# Mutating a minibinder against a Deinococcus putative carboxylesterase

The surface this binder covers on its target, a putative carboxylesterase from Deinococcus, combines glycine-containing loops, a hydrophobic stretch and several charged side chains. The 66-residue minibinder meets it mainly through its second helix.

Target sequence: MTAEPGGHELTTIVQPPRAPQPGKAPALVLLHGVGANETSLLGLTPRLDPRLTIISVRAPLELHPGGYGFFRVQFTPEPVIVPHEAEASRQMLIEFLPRLVRQHGIDPEKVFVLGFSQGAIIGASVALSRPDLVAGLVMLSGRILPEARPHFQPRDGLDHLPVFVGHGVADSKLGIHHGRASQALLAELGVQLTCREYDMGHEISPQELDDVNAWLSDRL

Starting binder: MSEEELKEVLDSLAEDEYMMFRFHLYELERLIKNAGGSPEGWRKVIKLAIYLIRKLIKYYKRYKAQ

Here is the predicted structure of the unmutated complex.
């Protein structure tokens, strides 16, 4: 382990709602991919519902200057993860989310998590183990970690959790079979599943983002 | 820059950098389709194209400096 687990503070960028409403705001927590940082997904936020508070979280492990991750991987042909790092990251996020809610005046029933790639992987581990902390999960180009499965809630703890799964059919980093395996497992777990496949690689297209935003807006 | 060099530069990007580059490229394609005969539509196209070219030059310089 190359980073200390911190249960109380992760680096974030917070964008207040562009169209604030009376009362506590909903939030979208952004979890970036491996080797990126808390600024990496912010280019997407102008297309997202203006009622949202955006909270972009820096992953806890510094892999290189300016590049962060939730756990280390080797890619070729399948990812080989460091399981204790992934578990530490799951625990840190679980502890950190309630603090974000209090700190930024967030409606605790309207905390959504969106992750891309490694961020989607960890976001799923958080949401499926602590569905009480999130209103919904957006998994983009990710997979479900078998290593986190012992922490998942049973079906009756997950049957109200909305989950959006998006994946590129030509994804060469995490092949489409990962997206399809995620869909199958999530259906078995009983979440409220929305699945979309796109003619793209390991990426987020504007069409995918528009679908995600519609999905989010319907649930705010 | 050759097609092979372009591929090498893009392969050197962090996945979120590549994803954002592709996201803007998709957006450029959409803007072109929607521009019609509108000068304002084509101004948006040109602005985004220049942004993408500047990003690619930055990535190329970074790649060559390694």
């Amino acid at each position: 382990m190359t980073a200390e687990p911190g249960g109380h503070e992760l680096t974030t960028i917070v964008q207040p709602p562009r169209a604030p409403q009376p009362g506590k705001a909903p939030a979208l927590v952004l979890l970036h991919g491996v080797g990126a940082n808390e600024t990496s997904l912010l280019g997407l936020t102008p297309r997202l519902d203006p009622r949202l508070t955006i909270i972009s979280v820096r992953a806890p492990l510094e892999l290189h200057p300016g590049g962060y991750g939730f756990f280390r991987v080797q890619f070729t042909p399948e990812p080989v993860i460091v399981p204790h790092e992934a578990e530490a990251s799951r625990q840190m996020l679980i502890e950190f989310l309630p603090r974000l809610v209090r700190q930024h005046g967030i409606d605790p029933e309207k905390v959504f998590v969106l992750g891309f790639s490694q961020g989607a992987i960890i976001g799923a581990s958080v949401a499926l183990s602590r569905p009480d902390l999130v209103a919904g999960l957006v998994m983009l180009s990710g997979r479900i970690l078998p290593e986190a499965r012992p922490h998942f809630q049973p079906r009756d703890g997950l049957d109200h959790l909305p989950v959006f799964v998006g994946h590129g059919v030509a994804d060469s980093k995490l092949g489409i079979h990962h997206g399809r395996a995620s869909q199958a497992l999530l259906a078995e777990l009983g979440v409220q599943l929305t699945c979309r496949e796109y003619d793209m690689g390991h990426e987020i297209s504007p069409q995918e983002l528009d679908d995600v935003n519609a999905w989010l807006s319907d649930r705010l | 820059m050759s097609e092979e060099e372009l591929k090498e530069v893009l392969d050197s990007l962090a996945e979120d950098e590549y994803m954002m580059f592709r996201f803007h490229l998709y957006e450029l394609e959409r803007l072109i389709k929607n521009a019609g005969g509108s000068p304002e539509g084509w101004r948006k196209v040109i602005k985004l194209a220049i942004y993408l070219i500047r990003k690619l030059i930055k990535y190329y310089k970074r790649y060559k400096a390694q």

Nothing here was tested at the bench: structures and binding effects alike are a model's predictions. Each design mutates the running best, initially the starting binder, and is compared with it.

## D16L+Y26F

Binder D16 hydrogen-bonds to the backbone of target G33 and touches A36, S40 and F116. Binder Y26 hydrogen-bonds to target E203 and lies against S205 and P206. Does D16L+Y26F improve predicted binding?

No, it declines sharply, and the model cannot place the binder reliably. Both mutations remove a hydrogen-bonding group, but their effects cannot be separated.

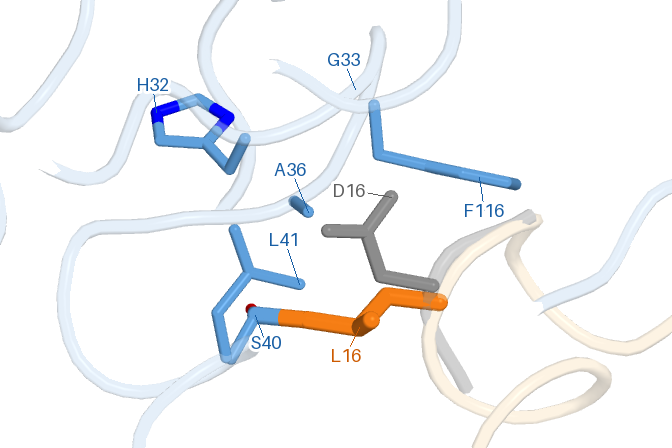
D16L near target G33, A36, S40 and F116, with the old side chain gray, the new one orange and target residues blue. Throughout, dashed lines are the polar contacts of just the one model drawn; the text goes by what most predictions agree on, which may be fewer bonds.

## A14I+E27T

Binder A14, in the loop before the second helix, only grazes target G35. Binder E27 forms a salt bridge with target R47. What is the verdict on A14I+E27T?

Favorable: predicted binding is stronger, and this becomes the running best. I14 rests against target A36, T27 hydrogen-bonds to R47, and binder R30 gains contact with target P206 and a salt bridge to D210. Added nonpolar contact and the new charge pair may both help, though neither mutation can be credited alone.

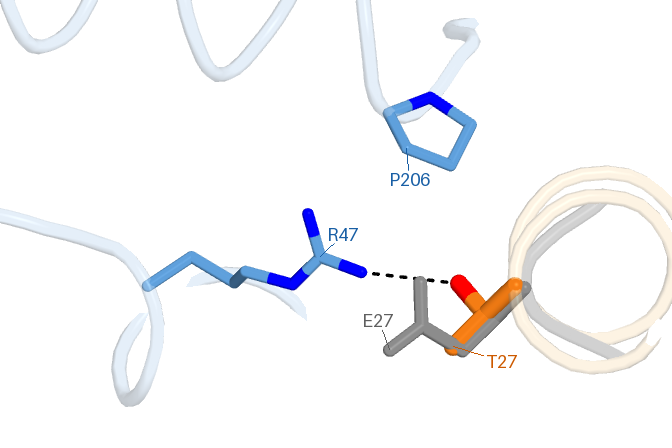
E27T beside target R47 and P206.

## D16A

Binder D16 still holds the backbone of target G33, among A36, S40 and F116. True or false: D16A strengthens predicted binding.

False; it gets much weaker, with no dependable placement. Alanine lacks the carboxylate, which suggests that the backbone hydrogen bond and the aspartate's fit help anchor the helix.

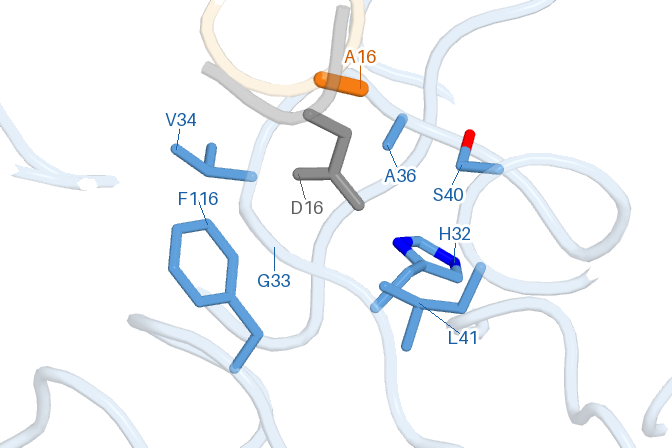
D16A among target G33, A36, S40 and F116.

## E15V+D16P

Binder E15 hydrogen-bonds to target S117, H202 and the V34 backbone, and touches G33 and F116. Its neighbor D16 bonds to target G33. Is E15V+D16P expected to bind better than the running best?

No, far worse, and the complex is left uncertain. Neither new side chain can form hydrogen bonds, and proline may also disturb the helix.

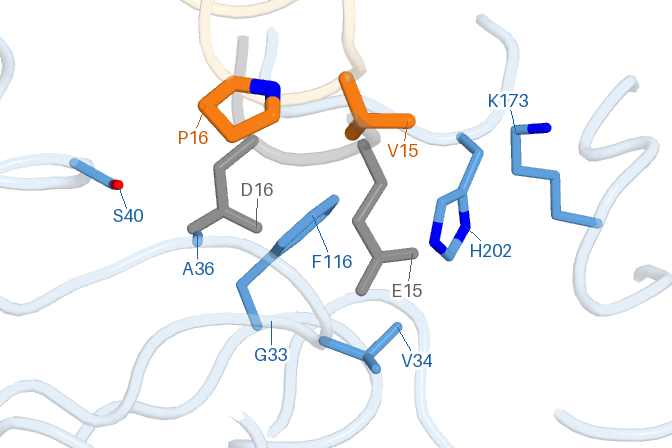
E15V+D16P near target G33, V34, F116 and H202.

## D16V+F23K

Binder D16 sits by target G33, while F23, two turns along, lies against target L44, R47, S205, P206 and L209. How does D16V+F23K fare?

Unfavorably: predicted binding is much weaker, and no trustworthy arrangement emerges. Valine gives up the backbone hydrogen bond, and lysine brings positive charge toward the target's leucines and R47. Either could be responsible.

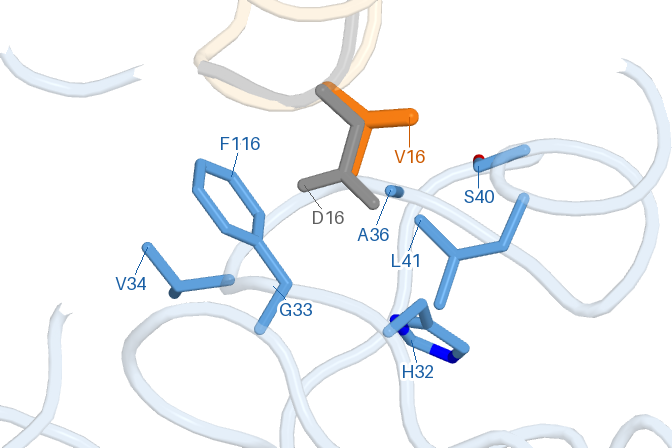
D16V, laid onto the earlier design's pose, near target G33, A36, S40 and F116.

## M19I+M20L

Binder M19 touches target F116, E203 and I204, and binder M20 touches target G43 and L44. True or false: M19I+M20L tightens modelled binding.

False; it weakens greatly, and the binder's position becomes uncertain. Both replacements are hydrophobic, so shape is a plausible cause: branched side chains may not reach where slender, flexible methionine does.

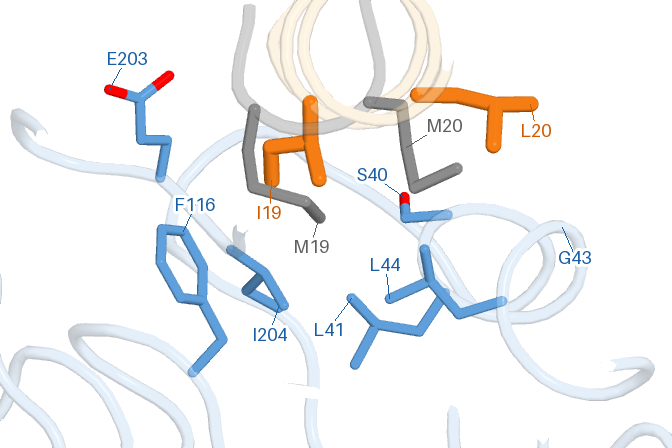
M19I+M20L near target G43, L44, F116, E203 and I204.

## M19I+M20S

Again binder M19 lies by target F116 and I204, and M20 by target G43 and L44. Does M19I+M20S improve on the running best?

No, predicted binding falls steeply, without a reliable placement. Small, polar serine would offer target L44 little. M19I is common to this design and the previous one, so it might explain both, but it is never tried alone.

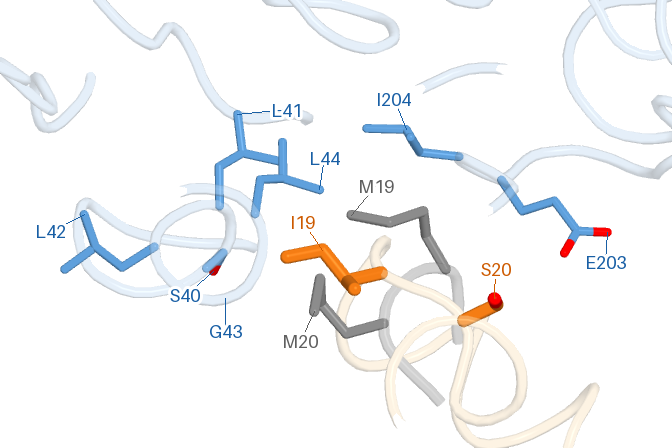
M19I+M20S near target G43, L44, E203 and I204.

## F23M

The ring of binder F23 spans from target L44 and R47 across to S205, P206 and L209. What is the verdict on F23M?

Unfavorable: computed binding is far weaker, and the model settles on no convincing complex. Methionine keeps the nonpolar character, so the broad, rigid ring itself probably matters.

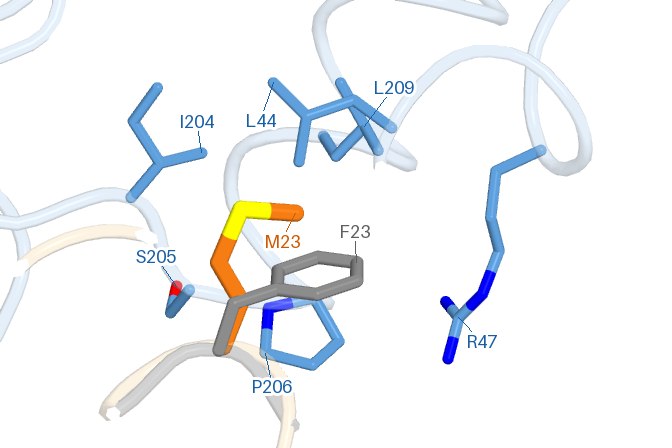
F23M, laid onto the earlier design's pose, near target L44, R47, P206 and L209.

## F23L

Binder F23 bridges the target's L44 helix and its P206 helix. True or false: F23L strengthens predicted binding.

False; it gets weaker, though less drastically than with methionine. L23 keeps contact only with target P206, apparently too short to span the patch.

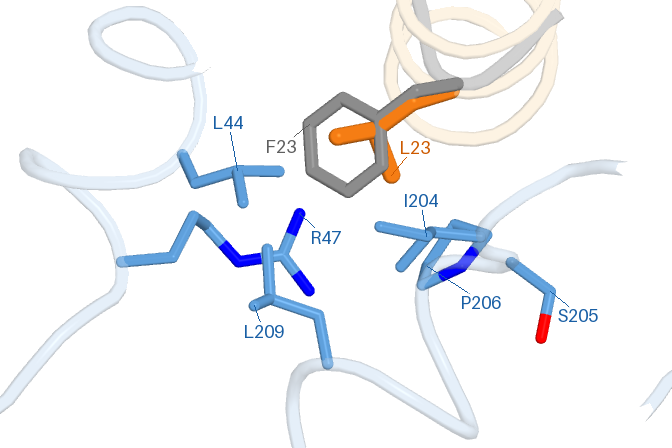
F23L among target L44, R47, S205, P206 and L209.

## M20F+Y26H

Binder M20 rests against target G43 and L44. Binder Y26 hydrogen-bonds to target E203 and touches S205 and P206. Is M20F+Y26H predicted to improve binding?

No, it declines sharply. Yet F20 keeps methionine's partners, H26 still bonds to target E203 and touches S205 and P206, and binder F23 gains target I204. The contacts do not explain so large a loss.

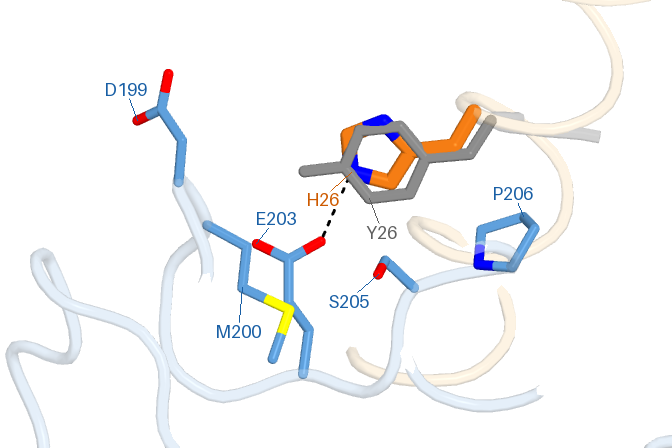
Y26H beside target E203, S205 and P206.

## Y26K

Binder Y26 offers a neutral hydrogen bond to the acidic target E203 and lies along S205 and P206. How does Y26K fare?

Favorably: predicted binding is stronger, and Y26K joins the running best. K26 forms a salt bridge with target E203 and still touches P206, while binder F23 picks up target I204. A full positive charge probably suits the glutamate better, and no ring seems to be needed here.

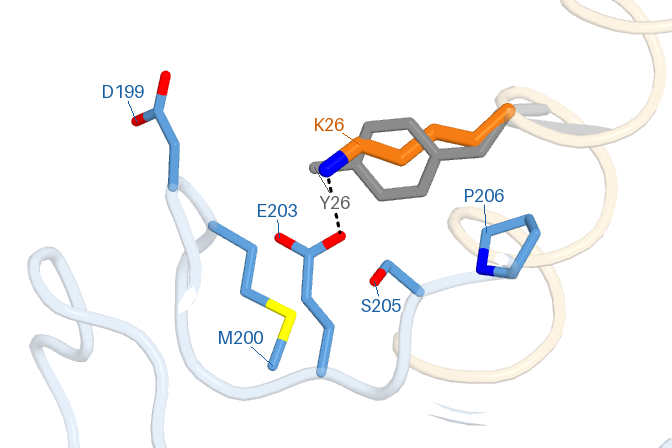
Y26K beside target E203, S205 and P206.

## D16E+R30K

Binder D16 bonds to the target G33 backbone. Binder R30 touches target P206 and pairs with D210, close to the like-charged R47. True or false: D16E+R30K strengthens modelled binding.

False; it gets much weaker, and the binder cannot be placed with confidence. Both charges are conserved, which points to side-chain length or shape, though it is unclear at which position.

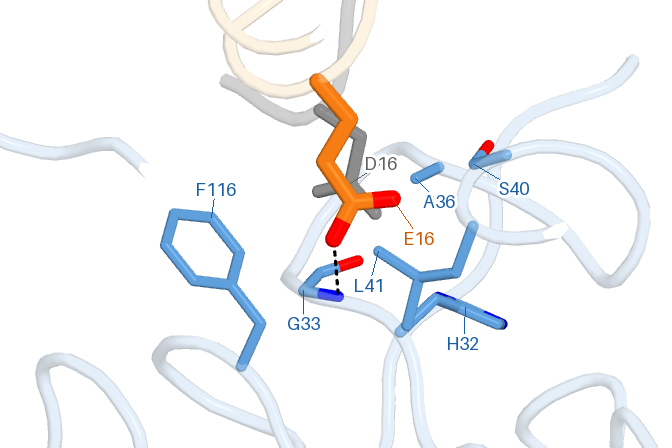
D16E near target G33, A36, S40 and F116.

## R22M+L31E

Binder R22 lies against target E203 and forms a salt bridge with it. Binder L31 makes no lasting target contact. Does R22M+L31E improve predicted binding?

Yes, and both mutations enter the running best. M22 keeps contact with target E203 without the salt bridge, and E31 stays clear of the target. Binder D16 now also nestles against target G33 and M20 reaches L41, while F23 loses I204. Binder K26 may make a second positive partner for E203 unnecessary, but the gain cannot be assigned to either mutation.

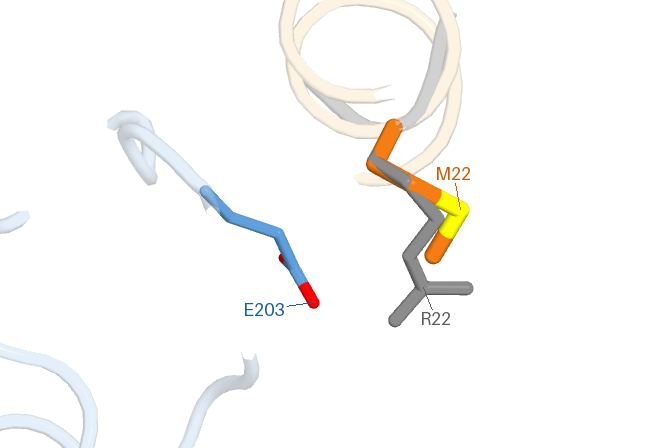
R22M beside target E203.

## I14D+E15D

Binder I14 rests against target A36, and binder E15 hydrogen-bonds to target V34, S117 and H202. What is the verdict on I14D+E15D?

Unfavorable: predicted binding is far weaker. D14 merely brushes target G35. D15 touches target H202 and forms a salt bridge with K173, but loses all of glutamate's hydrogen bonds, and binder D16 sits less snugly against target G33. Aspartate seems too short for that network, although the lost isoleucine may contribute too.

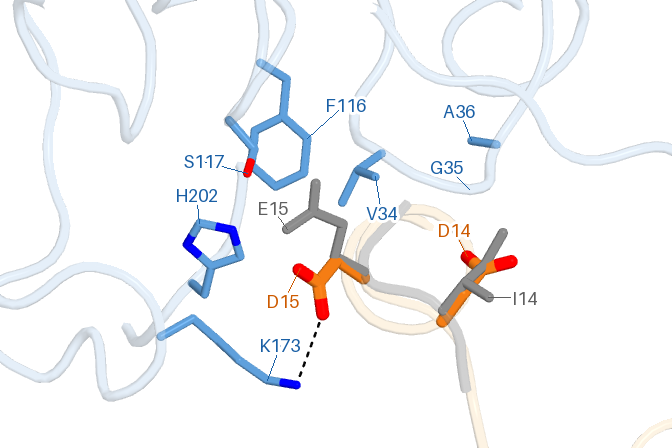
I14D+E15D near target G35, A36, S117, K173 and H202.

## E15N+D16E

Binder E15 reaches target V34, S117 and H202, while binder D16 holds the target G33 backbone. True or false: E15N+D16E strengthens predicted binding.

False; it gets much weaker. N15 only touches target H202, with no hydrogen bonds, whereas E16 retains all the aspartate's contacts. That casts suspicion on the shorter, neutral residue at 15, but does not clear D16E.

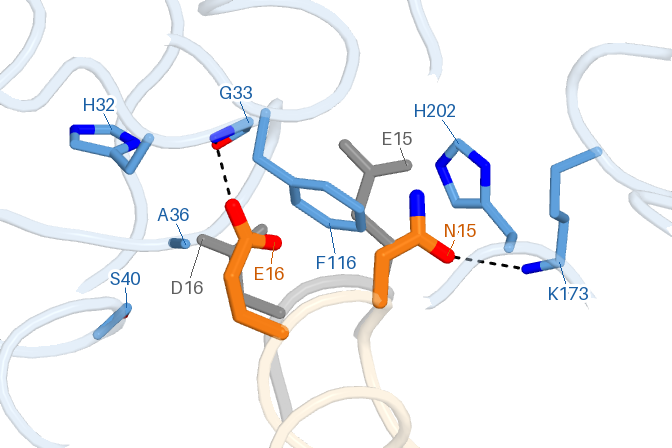
E15N+D16E near target G33, S40, F116 and H202.

## I14E

Binder I14 makes a nonpolar contact from its loop to target A36. Is I14E expected to bind better than the running best?

No, predicted binding declines. E14 trades target A36 for a hydrogen bond to H64, while binder E15 loses target F116 and M20 loses L41. The new bond apparently does not repay the lost packing.

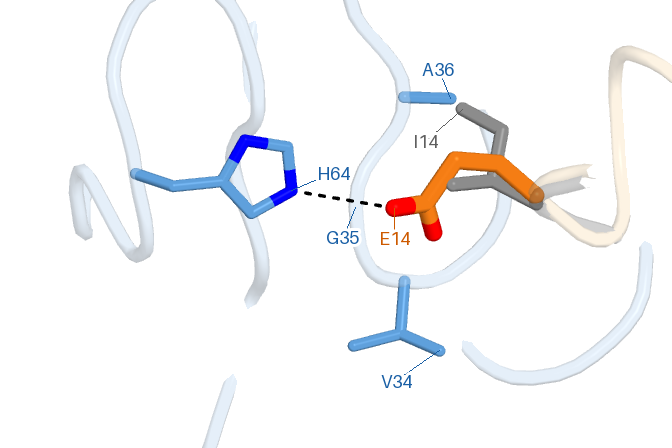
I14E near target G35, A36 and H64.

## The resulting binder

The overall best carries A14I+R22M+Y26K+E27T+L31E. It is predicted to bind far better than the starting binder, with a confidently modelled interface.

Final binder: MSEEELKEVLDSLIEDEYMMFMFHLKTLEREIKNAGGSPEGWRKVIKLAIYLIRKLIKYYKRYKAQ

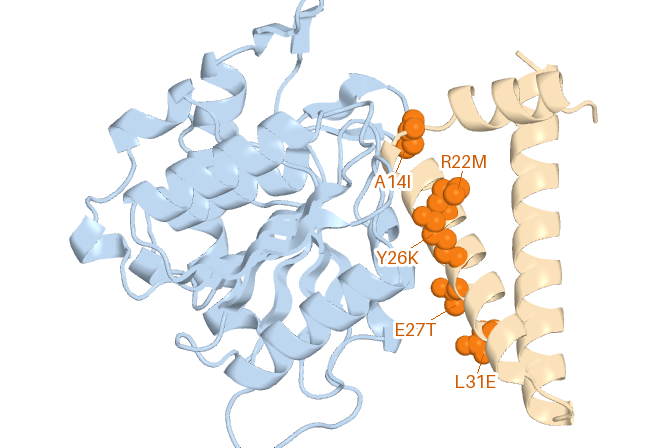
The whole final complex, with the target pale blue, the binder pale orange and side chains that differ from the start as orange spheres.

## What this target wants

At the start of the binder's second helix, the predictions favor glutamate at 15, long enough to bond to target V34, S117 and H202, and aspartate at 16 for the G33 backbone. Every design altering either scores much worse in predicted binding, even with the charge preserved, though only D16A is tried alone. Just before them, isoleucine at 14 suits target A36 better than glutamate does.

Mid-helix, the predictions favor phenylalanine at 23, spanning target L44 to L209, over leucine or methionine. They also favor keeping methionine at 19, against target F116 and I204, and at 20, against L41, G43 and L44, although these positions change only in paired mutations.

Farther along, the favored design places binder K26 opposite target E203 and R30 opposite D210. Binder M22, T27 and E31 arrive in pairs of mutations, so their individual worth is unknown, and T27's bond to target R47 is not among the final contacts.

The models argue against shortening or neutralizing the two acidic anchors, removing the ring at 23, and assuming that a chemically similar side chain will fit equally well.